The target is thioredoxin from Streptomyces.

Target sequence: MSLPSTRRFSKPRSPVLVAFGATWCGPCKQMEPILEDIAATYDGKAAVVRVDIDESPNTTRKYGIKSVPTHLMFRQGQKAGAQQGVTSKDTLVNLLDPLS

Starting antibody Fv, numbered sequentially along each chain: VH: QVQLTESGPGLVAPSQSLSITCTVSGFSLEDYSVHWVRQPPGKGLEWLVVIFFVFPDKYNSALKSRLSISKDNSKSQVFLKMNSLQTDDTAMYYCARIPKEHYWGQGTTLTVSS VL: DIELTQSPATLSVTPGDSVSLSCRASQSVSDSLHWYQQKSHESPRLLIKYASTLASGIPSRFSGSGSGTDFTLSINSVETEDFGMYFCQQPYNKPFTFGGGTKLEIK

Every structure and outcome here is computed, with binding judged from models of the complex and never measured.

## Round 1: VL 96

VL Phe96, in CDR-L3, packs against target Trp24. Is this binder improved by VL p.Phe96Ala?

Prediction: It appears not; binding worsens greatly. No reliable pose emerges. Alanine probably cannot cover the broad tryptophan ring as phenylalanine does. The starting design remains the parent sequence, the best so far and the basis for the next edit.

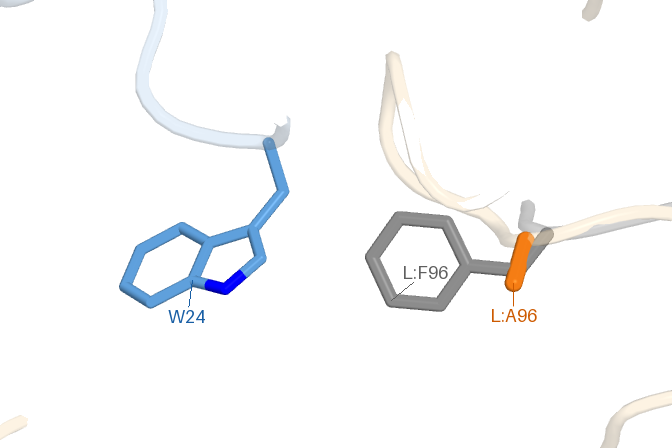
VL p.Phe96Ala overlaid on the parent pose near target Trp24, with the old side chain gray, the new one orange and target residues blue. Each close-up shows one of several predicted models, with close polar atoms joined by dashes; a bond that most other predictions lack is treated as absent in the text.

## Round 2: VH 52 and VL 94

VH Phe52, in CDR-H2, also rests on target Trp24, while VL Lys94, in CDR-L3, makes no lasting contact. Should we consider VH p.Phe52His with VL p.Lys94Ala a downgrade?

Prediction: No, an upgrade, and both edits carry forward. VH His52 hydrogen-bonds to target Asp54, while VL Ala94 stays out of contact. VH Phe55 gains packing on target Trp24 and Ile53 but loses a backbone bond to Lys66. A polar ring plausibly suits the aspartate, though neither edit is tested alone.

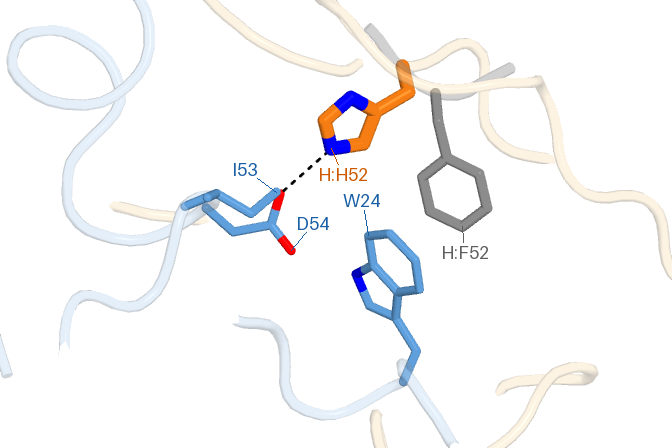
VH p.Phe52His with target Trp24, Ile53 and Asp54.

## Round 3: VH 53 and 55

In CDR-H2, VH Phe53 touches target Pro57 and Thr60, and VH Phe55 lies against target Trp24, Ile53, Lys66, Ser67 and Val68. Do VH p.Phe53Tyr and p.Phe55Leu leave binding better or worse?

Prediction: Better, and both join the parent sequence. VH Tyr53 hydrogen-bonds to the backbone of target Ile53 and packs on Ile53 and Pro57. VH Leu55 keeps the old contacts except Val68. The added hydroxyl may anchor the loop while leucine fills the neighboring space, but the credit belongs to the pair.

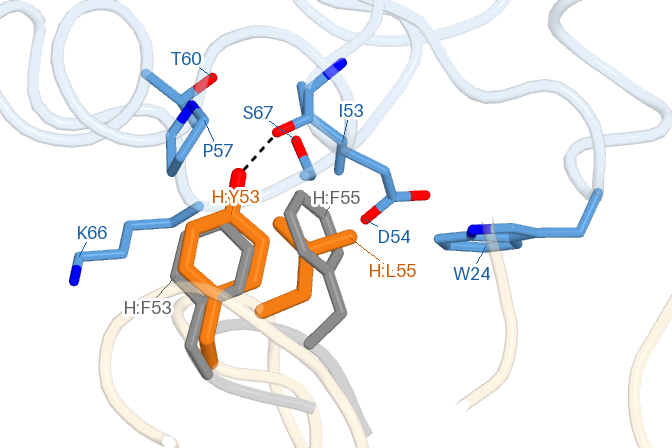
VH p.Phe53Tyr and p.Phe55Leu with target Trp24, Ile53, Pro57, Thr60 and Lys66.

## Round 4: VH 55 and VL 96

VH Leu55 reaches target Trp24, Ile53, Lys66 and Ser67, and VL Phe96 now only grazes Trp24. If we make VH p.Leu55Ile and VL p.Phe96Met, do we lose affinity?

Prediction: Yes, affinity falls, and the parent sequence stands. VL Met96 packs on target Trp24, but VH Ile55 retains only its Trp24 contact. Branching nearer the backbone may spoil the fit, although the methionine could also contribute.

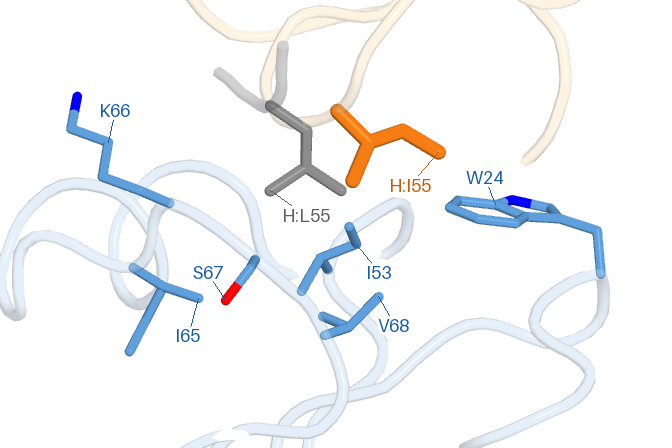
VH p.Leu55Ile with target Trp24, Ile53, Lys66 and Ser67.

## Round 5: VL 92 and 96

VL Tyr92, in CDR-L3, packs on target Gly26 and Lys29 and shares a backbone hydrogen bond with Gly26. VL Phe96 brushes target Trp24. Is binding lost with VL p.Tyr92Val and p.Phe96Ile?

Prediction: Yes, binding declines sharply, and neither edit is kept. The model finds no dependable pose. Trading both rings for smaller, branched side chains may leave this loop without a flat face to present.

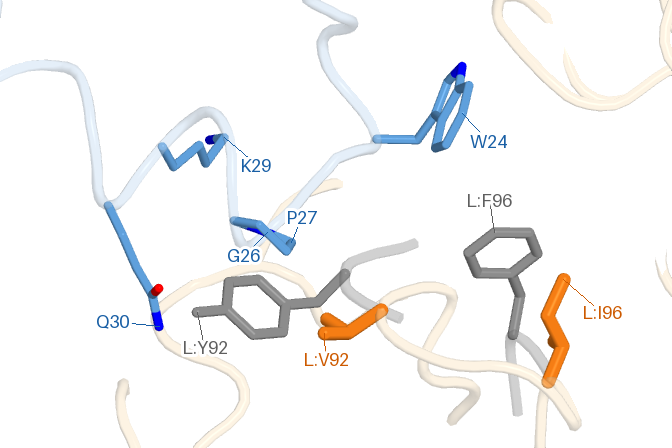
VL p.Tyr92Val and p.Phe96Ile with target Trp24, Gly26 and Lys29.

## Round 6: VH 55 and 99

VH Leu55 sits against target Trp24, Ile53, Lys66 and Ser67. VH Pro99, in CDR-H3, touches target Trp24 and Asp54. Is the binder improved by VH p.Leu55Val and p.Pro99Arg?

Prediction: It appears not; binding worsens, so both are dropped. VH Val55 misses target Ile53. VH Arg99 packs on target Asp54 and bonds to its backbone, but leaves Trp24. The new hydrogen bond apparently cannot repay the lost hydrophobic packing.

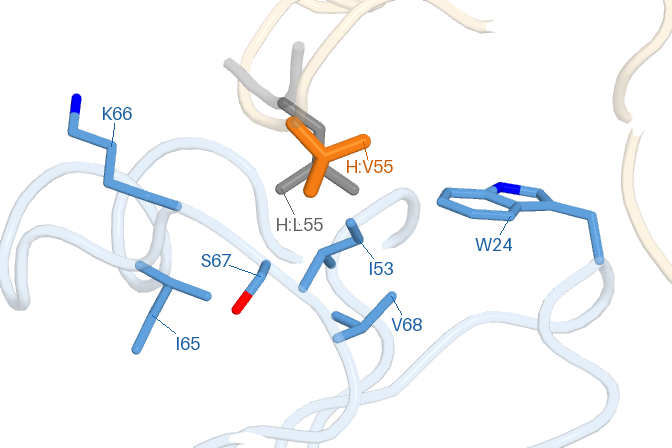
VH p.Leu55Val with target Trp24, Ile53, Lys66 and Ser67.

## Round 7: VH 100

VH Lys100, in CDR-H3, packs against target Glu55 and forms a salt bridge with it. Should VH p.Lys100Asp count as a downgrade from the parent sequence?

Prediction: Yes, a large one, and it is discarded. No trustworthy pose is found. Aspartate brings negative charge toward target Asp54 and Glu55, so repulsion is a likely cause.

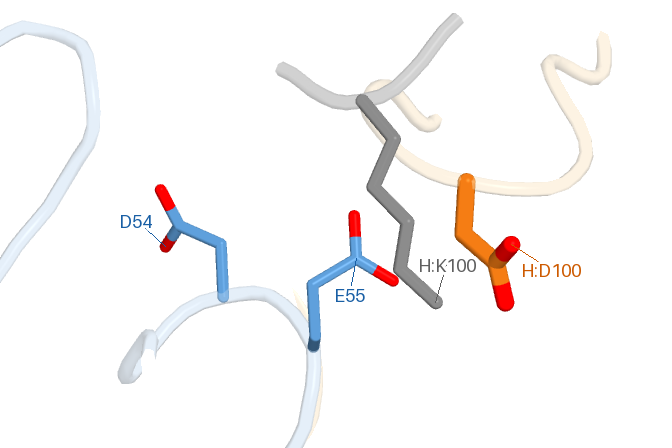
VH p.Lys100Asp with target Asp54 and Glu55.

## Round 8: VH 56 and VL 96

VH Pro56, in CDR-H2, just reaches target Lys66, and VL Phe96 lightly touches target Trp24. Is binding better or worse with VH p.Pro56Ile and VL p.Phe96Leu?

Prediction: Much worse, so the parent sequence holds. VH Ile56 gains packing and a backbone bond with target Lys66, but VL Leu96 has no steady contact. VH His52 loses its bond to target Asp54, and VH Asp31 its salt bridge to target Arg61. Removing the proline may reshape CDR-H2, though the missing VL ring could matter as much.

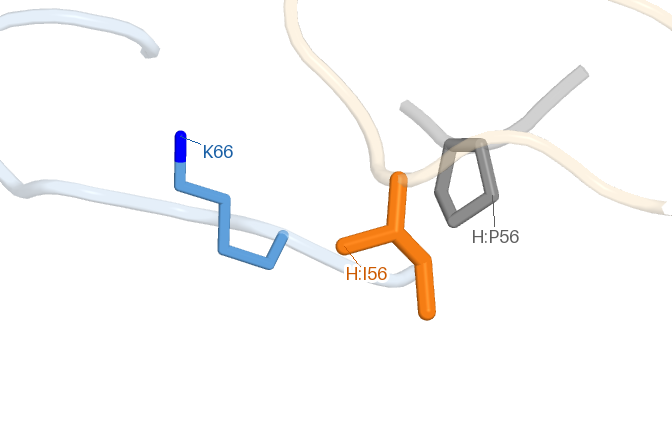
VH p.Pro56Ile with target Lys66.

## Round 9: VH 100

We return to VH Lys100 and its salt bridge with target Glu55. If we make VH p.Lys100Leu, do we lose affinity?

Prediction: No, we gain it, and the edit carries forward. VH Leu100 only skims target Asp54 and Glu55, while VH His52 gains packing on Trp24. The salt bridge is evidently dispensable, which supports repulsion as the trouble with aspartate. Leucine may be cheaper than lysine to shield from water, but its own contacts do not explain the gain.

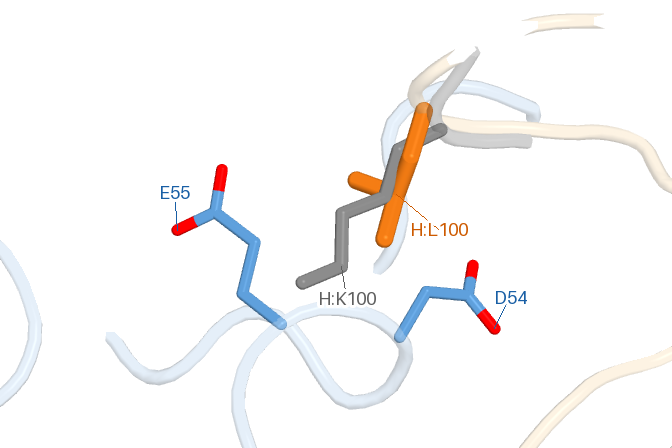
VH p.Lys100Leu with target Asp54 and Glu55.

## Round 10: VL 92 and 96

VL Tyr92 lies on target Gly26 and Lys29, and VL Phe96 now packs on target Trp24. Is binding lost with VL p.Tyr92Phe and p.Phe96Val?

Prediction: Yes, binding declines, and neither is kept. VL Phe92 preserves the tyrosine's contacts, but VL Val96 has no steady partner, and VH His52 loses target Ile53 and Asp54. Suspicion falls on the short valine, without this pair proving it.

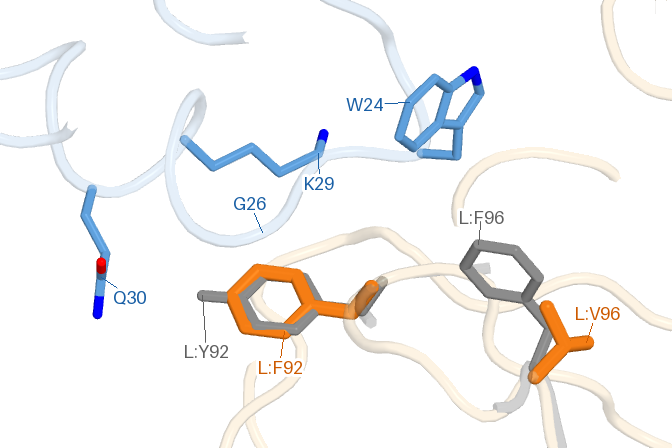
VL p.Tyr92Phe and p.Phe96Val with target Trp24, Gly26 and Lys29.

## Round 11: VH 53 and VL 92

VH Tyr53 bonds to the backbone of target Ile53 and packs on Ile53 and Pro57, while VL Tyr92 covers target Gly26 and Lys29. Do VH p.Tyr53Asp and VL p.Tyr92Ser improve the binder?

Prediction: It appears not; binding worsens greatly, and both are set aside. The variant has no convincing pose. Small polar residues probably cannot replace the rings' packing, and the aspartate adds charge near acidic target Asp54.

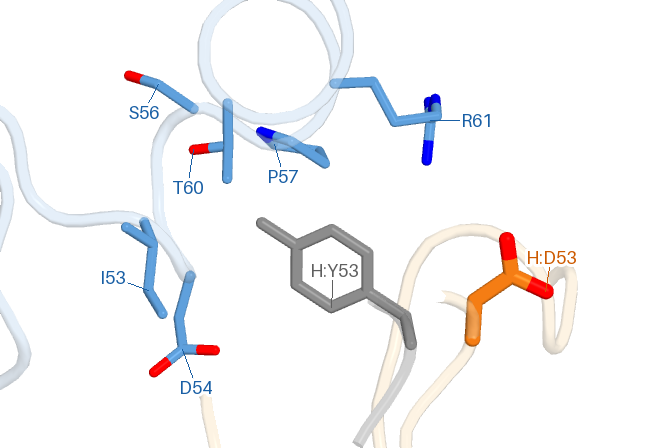
VH p.Tyr53Asp overlaid on the parent pose near target Ile53, Asp54 and Pro57.

## Round 12: VH 99

VH Pro99 rests against target Trp24 and Asp54. Is VH p.Pro99Leu a downgrade?

Prediction: Yes, a severe one, so proline stays. VH Leu99 touches the same residues, yet VH His52 and Tyr53 both lose their packing on target Ile53. Proline's compact, rigid ring may let the neighboring loop seat properly, which would also fit the decline with arginine in round 6.

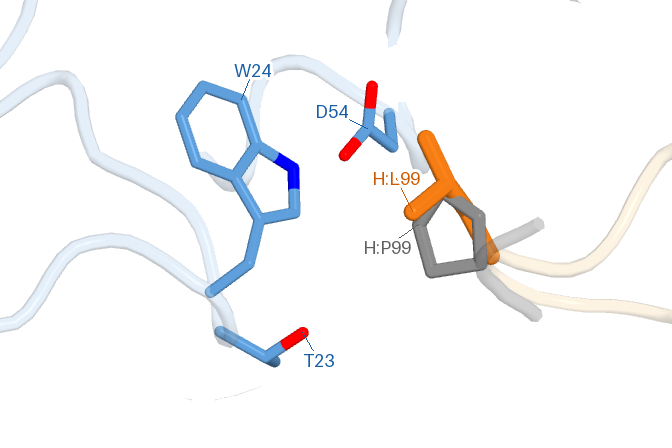
VH p.Pro99Leu with target Thr23, Trp24 and Asp54.

## Round 13: VH 55 and VL 92

VH Leu55 now contacts target Trp24, Ile53, Lys66, Ser67 and Val68, and VL Tyr92 holds target Gly26 and Lys29. Do VH p.Leu55Tyr and VL p.Tyr92Phe leave binding better or worse?

Prediction: Far worse, and the parent sequence is unchanged. The pose shifts: VH Tyr55 keeps only target Trp24 and Val68, and VL Phe92 leaves Gly26, packing on Lys29 and bonding to it through the backbone. Since VL Phe92 held its place in round 10, the bulkier, more polar VH Tyr55 is the likelier cause.

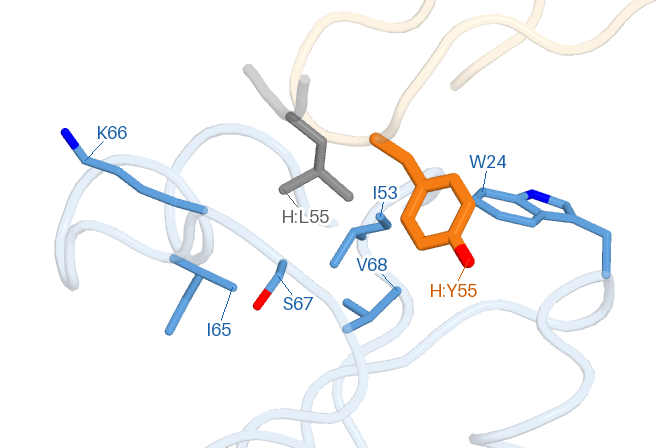
VH p.Leu55Tyr with target Trp24, Ile53, Lys66, Ser67 and Val68.

## Round 14: VH 54

VH Val54, in CDR-H2, makes only glancing contact with target Thr60, Arg61, Ile65 and Lys66. If we make VH p.Val54Ile, do we lose affinity?

Prediction: No, we gain it, and the edit enters the parent sequence. VH Ile54 packs on Thr60 and Arg61 in the target helix. Its extra carbon likely closes a small gap while preserving valine's branched shape.

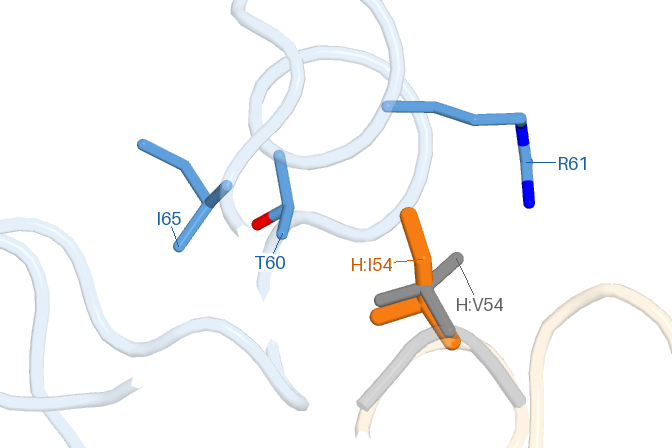
VH p.Val54Ile with target Thr60, Arg61 and Ile65.

## Round 15: VH 52

VH His52 packs on target Trp24 and Ile53 and hydrogen-bonds to Asp54. Is binding lost with VH p.His52Tyr?

Prediction: Yes, binding declines, and histidine is retained. VH Tyr52 touches only target Trp24, like the original phenylalanine. Histidine's smaller ring seems to place a donor where the aspartate can use it.

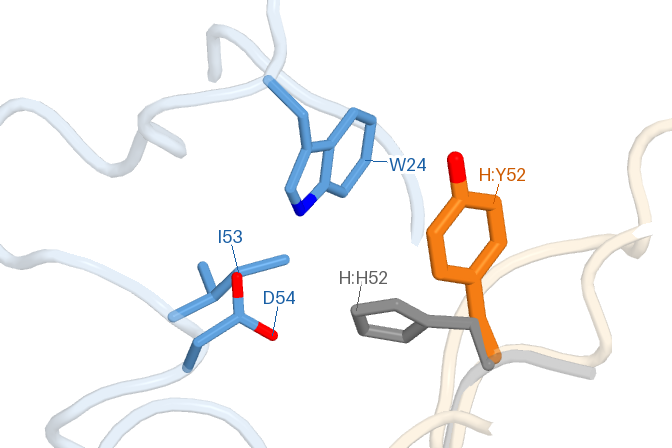
VH p.His52Tyr with target Trp24, Ile53 and Asp54.

## Round 16: VL 30 and 92

VL Ser30, in CDR-L1, hardly reaches target Lys29, while VL Tyr92 packs on target Gly26 and Lys29. Is the binder improved by VL p.Ser30Tyr and p.Tyr92Lys?

Prediction: It appears not; binding worsens greatly, and neither is kept. VL Tyr30 packs on target Lys29, while VL Lys92 keeps the Gly26 packing and backbone bond but loses Lys29. Repulsion between the lysines is plausible, though the edits are not separated.

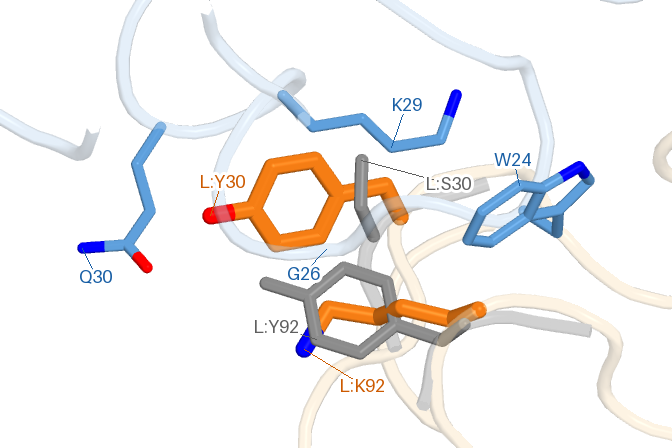
VL p.Ser30Tyr and p.Tyr92Lys with target Gly26 and Lys29.

## What the predictions favor

The best design comes from round 14, with a confidently modelled interface and far better predicted binding than the start. It carries VH p.Phe52His, p.Phe53Tyr, p.Val54Ile, p.Phe55Leu and p.Lys100Leu, plus VL p.Lys94Ala.

Final sequence: VH: QVQLTESGPGLVAPSQSLSITCTVSGFSLEDYSVHWVRQPPGKGLEWLVVIHYILPDKYNSALKSRLSISKDNSKSQVFLKMNSLQTDDTAMYYCARIPLEHYWGQGTTLTVSS VL: DIELTQSPATLSVTPGDSVSLSCRASQSVSDSLHWYQQKSHESPRLLIKYASTLASGIPSRFSGSGSGTDFTLSINSVETEDFGMYFCQQPYNAPFTFGGGTKLEIK

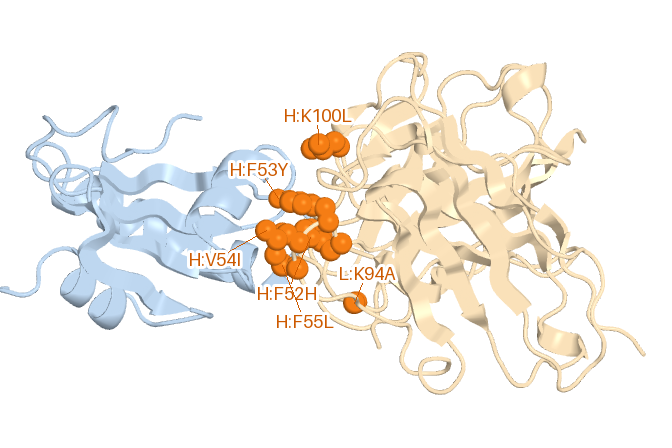
The final complex, with the target pale blue, the binder pale orange and side chains changed from the start as orange spheres.

The predictions favor surrounding target Trp24 with phenylalanine at VL 96, proline at VH 99, leucine at VH 55 and histidine at VH 52, which also bonds to target Asp54. Tyrosine at VH 53 suits target Ile53 and Pro57, and isoleucine at VH 54 suits Thr60 and Arg61. An aromatic ring at VL 92 appears to suit target Gly26 and Lys29. At the edges, VH Asp31 pairs with target Arg61, VL Asp31 pairs with Lys29, and VL Tyr50 bonds to Thr23, though none of these is tested by an edit.

Beside target Asp54 and Glu55, the models prefer neutral leucine at VH 100 and strongly disfavor aspartate. They also argue against shrinking VL Phe96, replacing VH Pro99 or putting tyrosine at VH 52. Less certainly, because the evidence comes from paired edits, they disfavor isoleucine, valine or tyrosine at VH 55 and the loss of the ring at VH 53 or VL 92.